A binder for this CheW-like domain-containing protein must cover a chemically mixed surface. The site consists mostly of β-strands, where valine, isoleucine and leucine side chains lie among arginines, glutamates and exposed backbone groups. Burying the nonpolar side chains is favorable, but any polar group that loses its water in the process needs a new partner.

Target sequence: MDEADEAIRKQSDEAILVIFTLDSGLYGVDVSQVREITNMRDTTPIPNTSYYVDGVTNLRGQVTTVTDLRRKFGLPEKDKDDSSRMIVVEPDGVPVGMVVDSVSEVLRMPTKEIEAIPEILAESAAGTDIDSEYIKGVGKLNGGELLILLDLEKVVAAA

Starting minibinder, 63 residues: NEFDEEKLKMLLRIVRIFARAYDDDDDDDGEEFEEFWKSLQKALEIEIPLEEFKELLDELANQ

Co-folded model of the target and the binder:
């Protein structure tokens, strides 16, 4: 009883998010799903992979696939620079590095301020190429900016 | 008020996640690091002096 009540309260109260950027958009992922964040690393291309897979890199003896999120989301291509970061996640116990333009902050957001995927995002997606199936919800930051929470399982799933 | 164990666990988790995110190639990368430090303090409702925070990250990055 007590464990179930606490788990429900944690899930329904607040989320702690890593906030990152791609192009002109702000995105979030729950910190509980993030293994680590690191600088860009040399990546070894692998033939016959999806167009959004840059290749693999070695993270302290662990071979990690590197996914270019700009390409996966159909955003304009951009050369990686000093602000670029790789977010390493393990949604199925397999590490995948996701390349993003920058990692700007950690944010606590009340779950009630996160809208589930809806018509509102479908109406506002006119200027974006991101498939709504990748989106877990949408939040609004204090400055009025939209924050897109990603469905990590769908983002990193290999086709 | 009492020390919050969940807050400490979350702090250590986040610090481990970011331990190598801002490794200095050129020592002038302080704006991104300070932005992270300020946002973390706000998100967890804690105060930790910058020098102590740097030491914590250095300790965890050496693991």
């Amino acid at each position: 009883m007590d464990e179930a009540d606490e788990a429900i309260r944690k899930q329904s109260d607040e989320a702690i998010l890593v906030i990152f950027t791609l192009d002109s958009g702000l995105y979030g992922v729950d910190v509980s799903q993030v293994r680590e964040i690191t600088n860009m690393r040399d990546t070894t291309p692998i033939p016959n992979t999806s167009y959004y897979v840059d290749g693999v890199t070695n993270l302290r003896g662990q071979v990690t696939t590197v996914t270019d999120l700009r390409r996966k989301f159909g955003l304009p291509e951009k050369d990686k620079d000093d602000s670029s970061r790789m977010i390493v996640v393990e949604p199925d116990g397999v590490p995948v590095g996701m390349v993003v333009d920058s990692v700007s902050e950690v944010l606590r957001m009340p779950t009630k301020e996160i809208e589930a995927i809806p018509e509102i995002l479908a109406e506002s997606a006119a200027g974006t190429d991101i498939d709504s199936e990748y989106i877990k919800g949408v939040g609004k930051l204090n400055g009025g900016e939209l924050l897109i929470l990603l469905d990590l399982e769908k983002v990193v799933a290999a086709a | 008020n009492e020390f919050d164990e969940e807050k400490l666990k979350m702090l250590l988790r986040i610090v481990r996640i970011f331990a190598r995110a801002y490794d200095d190639d050129d020592d002038d990368d302080g704006e991104e690091f300070e932005e992270f430090w300020k946002s973390l303090q706000k998100a967890l409702e804690i105060e930790i002096p910058l020098e102590e925070f740097k030491e914590l990250l250095d300790e965890l990055a050496n693991q």

All structures and binding effects described here are computational predictions, and only experiments could confirm them.

In the starting model, the binder's first helix lays Met10, Ile14, Ile17 and Phe18 against the target's nonpolar side chains. The following loop reaches target Ile37 and Arg85, and the second helix runs along the target strand from Glu105 to Arg108. Each round mutates the parent, meaning the best design so far, and is judged against it.

In round 1, S39Y is predicted to bind far worse. Binder Ser39 rests against target Glu105 and hydrogen bonds to the backbone of Val106, whereas the tyrosine variant cannot be placed reliably on the target. Serine holds its hydroxyl close to the helix, and a phenol ring probably can neither fit the same space nor reproduce that bond.

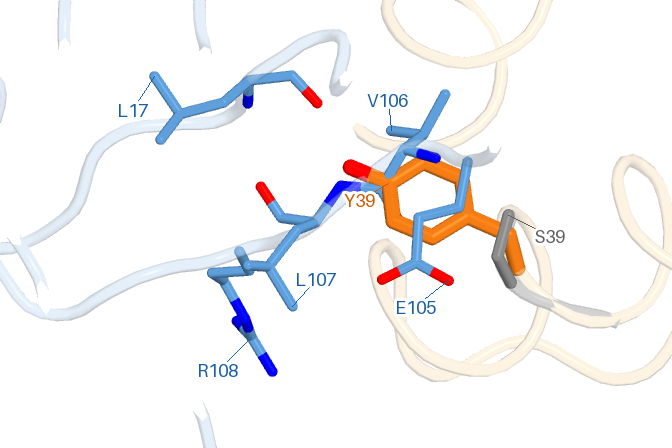
S39Y overlaid on the parent's pose near target Glu105 and Val106, with the old side chain gray, the new one orange and target residues blue. Here and below, any dashes link polar atoms that lie close in one sampled model; the text follows the consensus of the predictions, so the two can differ.

Round 2 combines E2N, E34R and A43E, and predicted affinity is lower. Of the three binder residues, only Ala43 has steady contacts, touching target Val106 and Leu107 and hydrogen bonding through its backbone to Arg108. The variant's binding mode is uncertain. A carboxylate beside those nonpolar side chains is a plausible cause, although A43E is not tested alone.

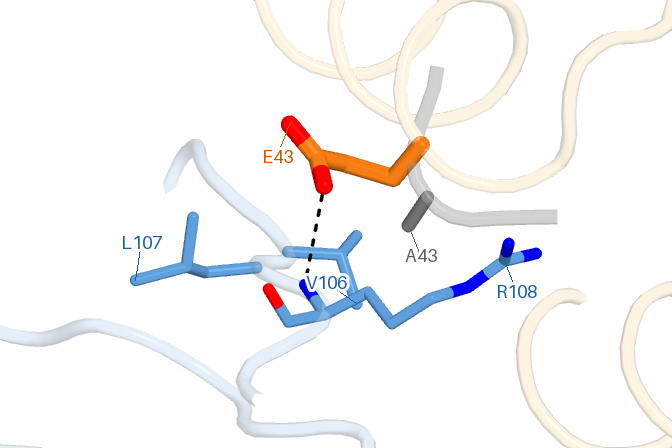
A43E beside target Val106, Leu107 and Arg108.

The round 3 pair, E32Q and S39W, is expected to hurt. Binder Glu32 makes a hydrogen bond to target Ser83 and a salt bridge to Arg85, and neutral glutamine cannot supply the latter. No dependable complex emerges to show what changes, but round 1 makes the large ring at binder position 39 a likely contributor.

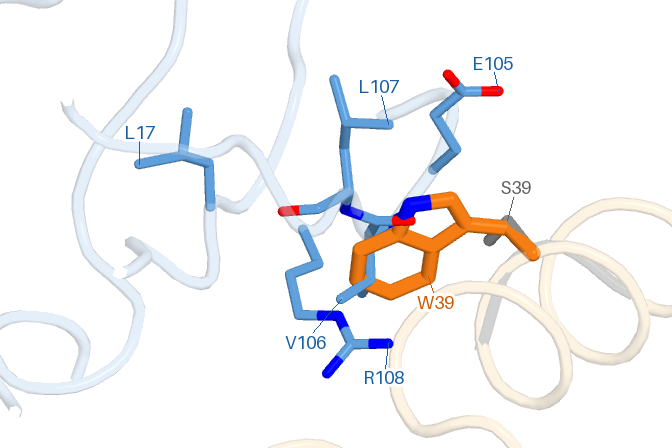
S39W superimposed on the parent's pose, with target Leu17 and Glu105 through Arg108.

Round 4 introduces I14F, D25Q and K42Y, with a negative predicted effect. Binder Ile14 lies against target Val106, while binder Asp25 has no lasting partner and Lys42 only grazes target Asn142. Phenylalanine may be too bulky for the space that isoleucine fills, but with three mutations and an unresolved placement, this remains an inference.

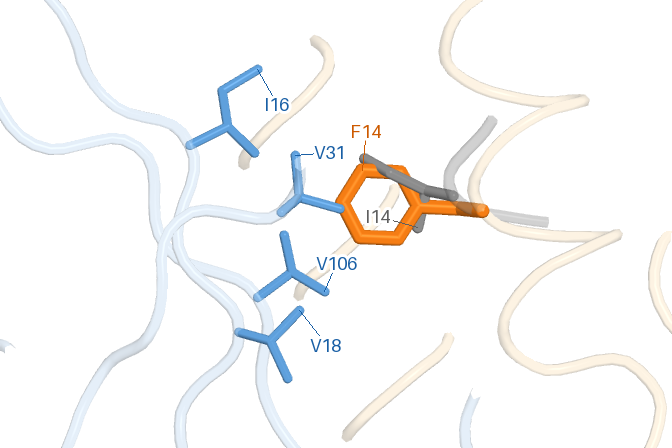
I14F among target Ile16, Val18, Val31 and Val106.

In round 5, R13W is expected to help. Binder Arg13 hydrogen bonds to the backbone of target Ser32, and tryptophan instead lies across Val31 and Ser32. The indole's broad surface may account for the gain, which comes even though binder Met10 loses contact with target Val31 and binder Glu45 loses its packing and salt bridge with target Arg108. This variant becomes the parent.

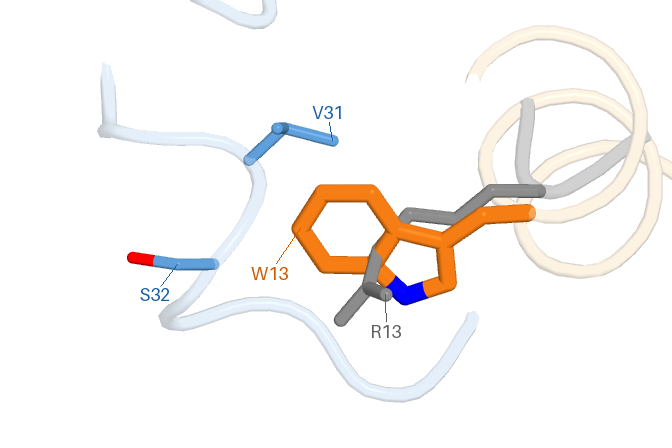
R13W next to target Val31 and Ser32.

Round 6 pairs E35K with F36L, and predicted affinity is higher. Binder Glu35 hydrogen bonds to target Ser104 but sits near the like charge of Glu105. Lysine gives up that bond and contacts both residues, presumably relieving the repulsion. Binder Leu36 keeps the backbone hydrogen bond with target Ser104 but lacks phenylalanine's contact with Val106. Binder Ser39 and Leu40 now settle onto that valine, and binder Glu45 regains its salt bridge to target Arg108. Charge relief and a better seated helix could both contribute, and both mutations are carried forward.

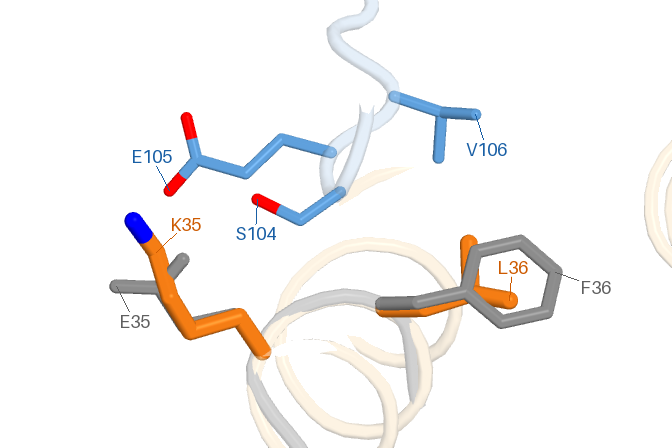
E35K and F36L along target Ser104, Glu105 and Val106.

L40E, in round 7, is predicted to be very harmful. Binder Leu40 covers target Val106 in the parent, and the glutamate variant finds no convincing orientation. The likely cost is that of removing water from a charged group against a valine that offers nothing in return.

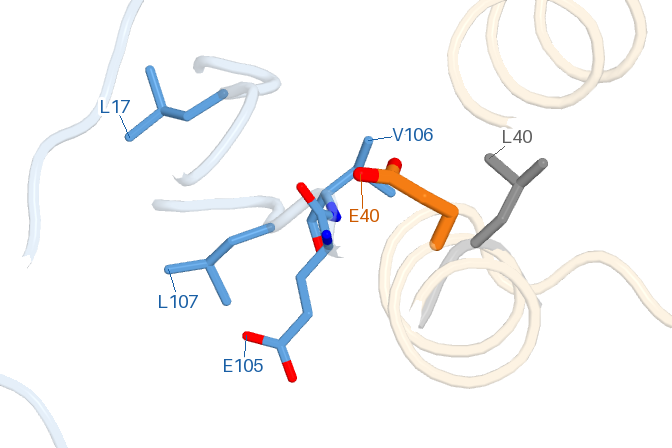
L40E placed on the parent's pose near target Leu17, Glu105, Val106 and Leu107.

With E6L and A43W in round 8, predicted affinity is much lower. Binder Glu6 only brushes target Ala7 and Gln11, whereas the backbone of binder Ala43 comes close enough to hydrogen bond with target Arg108. An indole could obstruct that approach, although the variant's geometry is unreliable and the two mutations are not separated.

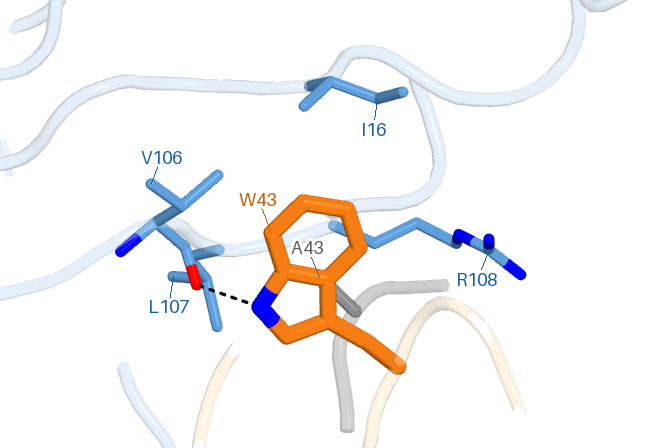
A43W with target Ile16, Val106, Leu107 and Arg108.

Round 9 applies E2N and the reversion W13R, which together are predicted to be harmless. Binder position 2 still has no steady contact, and either side chain at 13 now only skims target Val31 and Ser32. Binder Met10 recovers target Val31, and binder Arg20 gains a salt bridge to target Glu36, with no net benefit. The parent is retained.

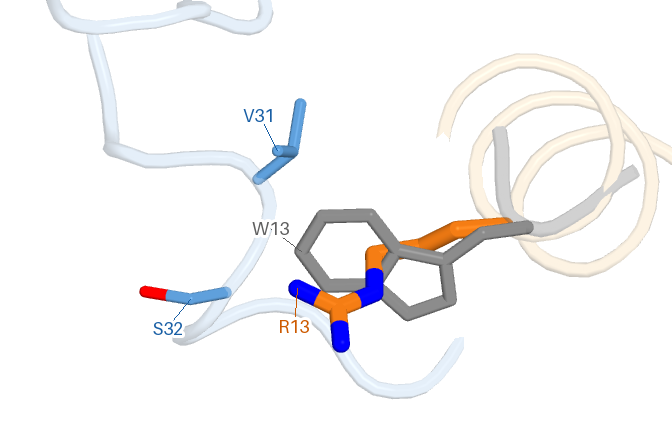
W13R beside target Val31 and Ser32.

The round 10 variant, carrying I17K, R20K and E32D, is predicted to bind worse. Binder Ile17 fits against target Val34, Glu36 and Ile37. Lysine keeps the backbone bond to Ile37, but its side chain turns to target Val31 and Val34, touching them and hydrogen bonding to their backbone. Binder residue 20 moves from target Arg60 to Thr38, and the shorter Asp32 stays on target Ser104 while losing Ser83 and Arg85. Added contacts from binder Ile14 and Leu36 do not compensate. Placing a charge at the nonpolar position 17 may be the main penalty, but it is not isolated.

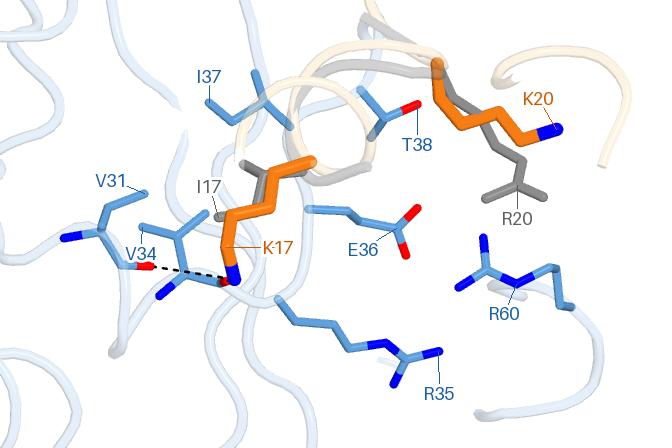
I17K and R20K near target Val31, Val34, Ile37, Thr38 and Arg60.

Round 11 makes I17R, A21Y and S39W, and the predicted effect is strongly negative. Binder Ile17 and Ala21 both touch target Ile37 and exchange backbone hydrogen bonds with it, while binder Ser39 bonds to the backbone of target Val106. Enlarging all three probably disrupts these close approaches, though no trustworthy model of the complex is obtained.

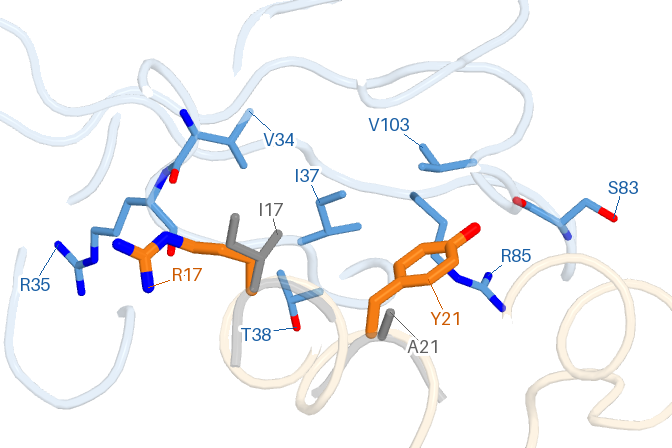
I17R and A21Y overlaid on the parent's pose around target Val34, Ile37, Arg85 and Val103.

In round 12, D28Q leaves predicted affinity about the same. Binder Asp28 has no steady partner, and glutamine reaches target Asp82 and Ser83 only marginally, as might be expected of a position at the rim. The mutation is not adopted in this round.

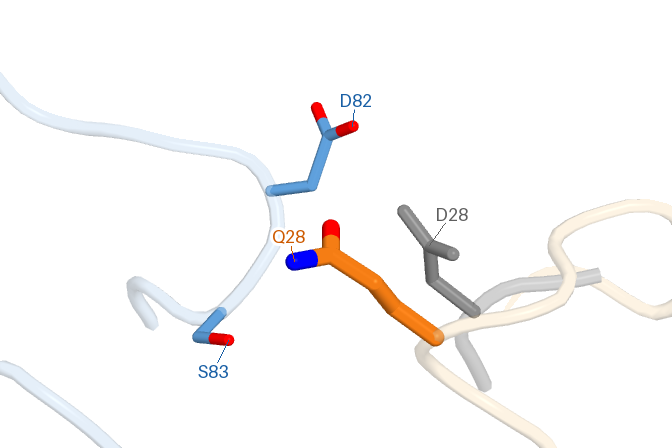
D28Q near target Asp82 and Ser83.

Round 13 brings together W13R, E34R and L40V, and the variant is predicted to bind better. Binder Arg13 makes fuller contact with target Ser32, Arg34 has no steady partner, and Val40 preserves leucine's contact with target Val106. Binder Met10, Ile14 and Leu36 gain contacts with target Val31, Val106 and Ser104, respectively. The smaller valine may let both helices sit closer, but no single mutation can be credited. All three enter the parent, so tryptophan at 13 proves dispensable.

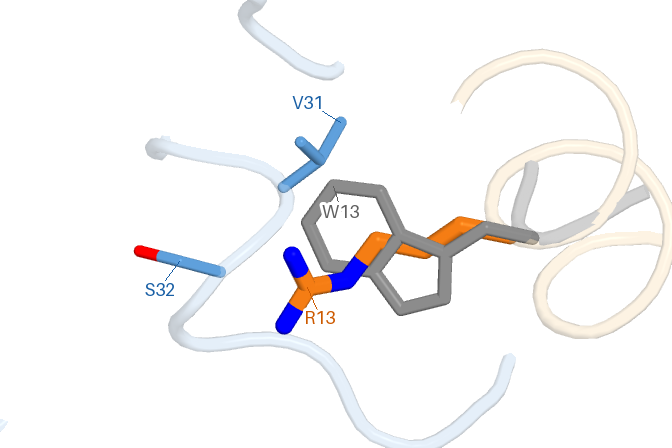
W13R with target Val31 and Ser32.

D4H and I17E, in round 14, are expected to hurt severely. Binder Asp4 makes no persistent contact, but Ile17 nestles among target Val31, Val34, Glu36 and Ile37. The variant has no well-defined bound arrangement. Glutamate would put a charge against nonpolar side chains and near another carboxylate, a reading consistent with the losses in the Lys17 and Arg17 variants.

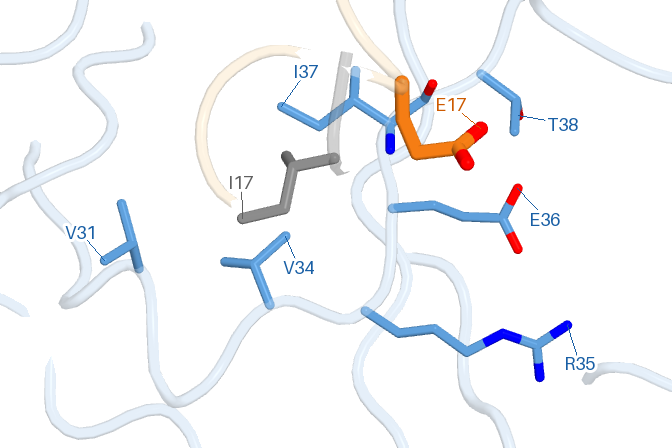
I17E superimposed on the parent's pose among target Val31, Val34, Glu36 and Ile37.

The round 15 set of D28Q, E31R and F33I is predicted to be helpful. Binder Asp28 now lies near the like charge of target Asp82, and glutamine removes that pairing while lightly touching Ser83. Binder positions 31 and 33 have no steady target contact before or after. Target Ser104 gains a contact from binder Tyr22 and hydrogen bonds from Glu32 and Lys35, while binder Glu32 loses its salt bridge to target Arg85. D28Q alone is neutral in an earlier parent, so the direct contacts do not readily explain the gain, and a shift in the second helix is one possibility. All three mutations are kept.

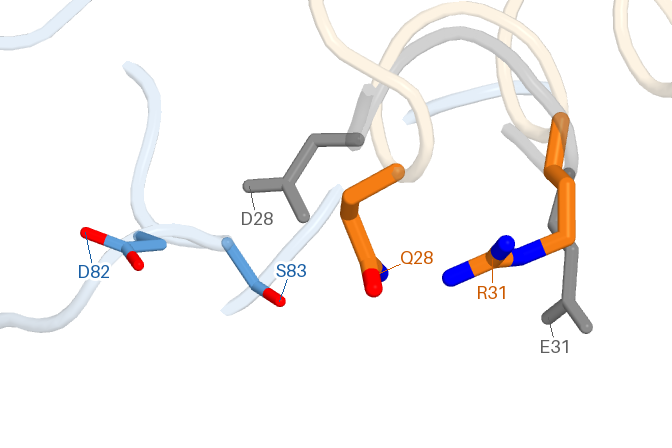
D28Q and E31R with target Asp82 and Ser83.

In round 16, D29G is predicted to be harmless. Binder Asp29 forms a salt bridge with target Arg85, and glycine makes no steady contact in its place. The bridge apparently contributes little, as is common for ion pairs exposed to water. The parent keeps Asp29.

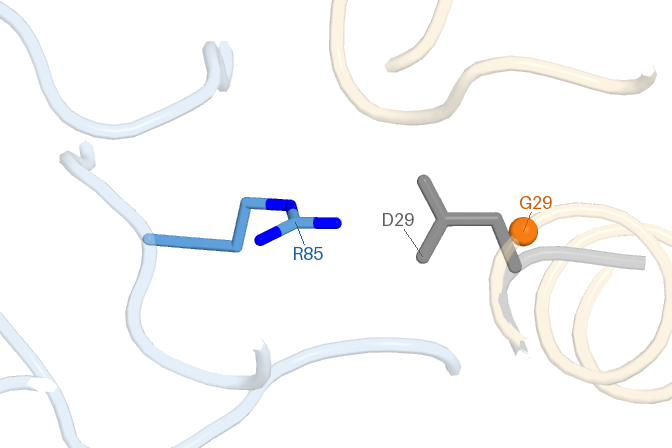
D29G opposite target Arg85.

Round 17 tests E32V and K35L, and the predicted effect is neutral. Both binder side chains give up their hydrogen bonds to target Ser104, with Val32 still against it and Leu35 only just in reach. Contacts from binder position 35 to target Glu105 and from binder Tyr22 to target Ser104 also disappear. These polar interactions may barely repay the cost of displacing water. The parent is unchanged.

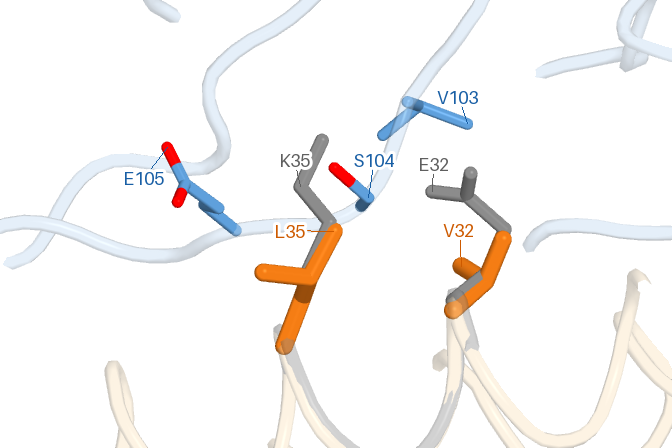
E32V and K35L along target Val103, Ser104 and Glu105.

With R20N, A21H and A43I in round 18, the design is predicted to bind far worse. Binder Asn20 trades proximity to target Arg60 for a hydrogen bond to Glu36. Binder His21 retains target Ile37 while touching and hydrogen bonding to Arg85, and binder Ile43 spreads over target Ile16 and Val106 through Arg108. However, binder Ile14 leaves target Val106, and binder Tyr22 loses both target Arg85 and its bond to the backbone of Val103. The larger residues at 21 and 43 may make their own contacts by displacing more valuable ones. The mutations are discarded.

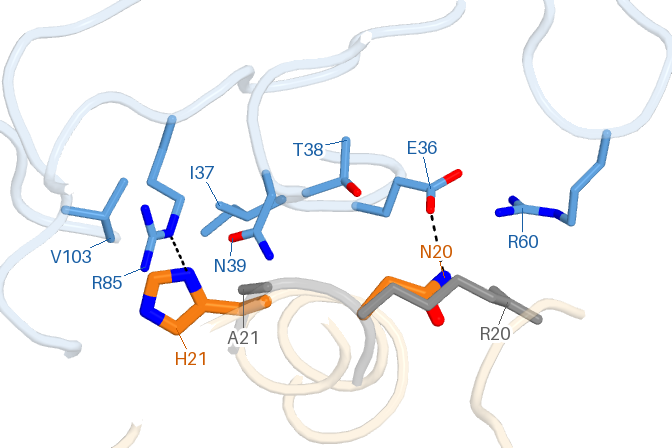
A21H and R20N near target Glu36, Ile37, Arg60, Arg85 and Val103.

The best design is that of round 15, which is predicted to bind far better than the starting minibinder and has a confidently modelled interface. It carries D28Q, E31R, F33I, E34R, E35K, F36L and L40V.

Final sequence: NEFDEEKLKMLLRIVRIFARAYDDDDDQDGREIRKLWKSVQKALEIEIPLEEFKELLDELANQ

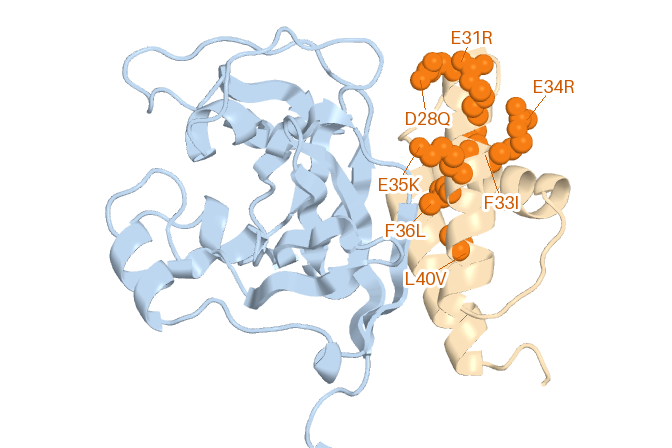
The final complex, with the target pale blue, the binder pale orange and side chains that differ from the start shown as orange spheres.

The predictions favor a binder that combines nonpolar packing with close hydrogen bonding to the target's backbone. Binder Met10, Ile14, Ile17 and Phe18 cover the patch formed by target Ile16, Val18, Val31, Val34, Ile37, Val103 and Val106. Binder Ile17 and Ala21 bond to the backbone of target Ile37, while Tyr22 and Ser39 bond to that of target Val103 and Val106, respectively. Small residues appear best at binder positions 21, 39 and 43, and aliphatic ones suit 36 and 40. At binder position 35, facing target Glu105, lysine or a neutral side chain seems preferable to an acid. Binder positions 13, 28, 29 and 32 tolerate more variation, and the salt bridges to target Arg85 look expendable.

The clearest things to avoid, each predicted from a single mutation, are an aromatic ring at binder position 39 and a negative charge at 40. Combined mutations also argue against either charge at 17 and added bulk at 14, 21 or 43, even where a larger side chain makes new contacts.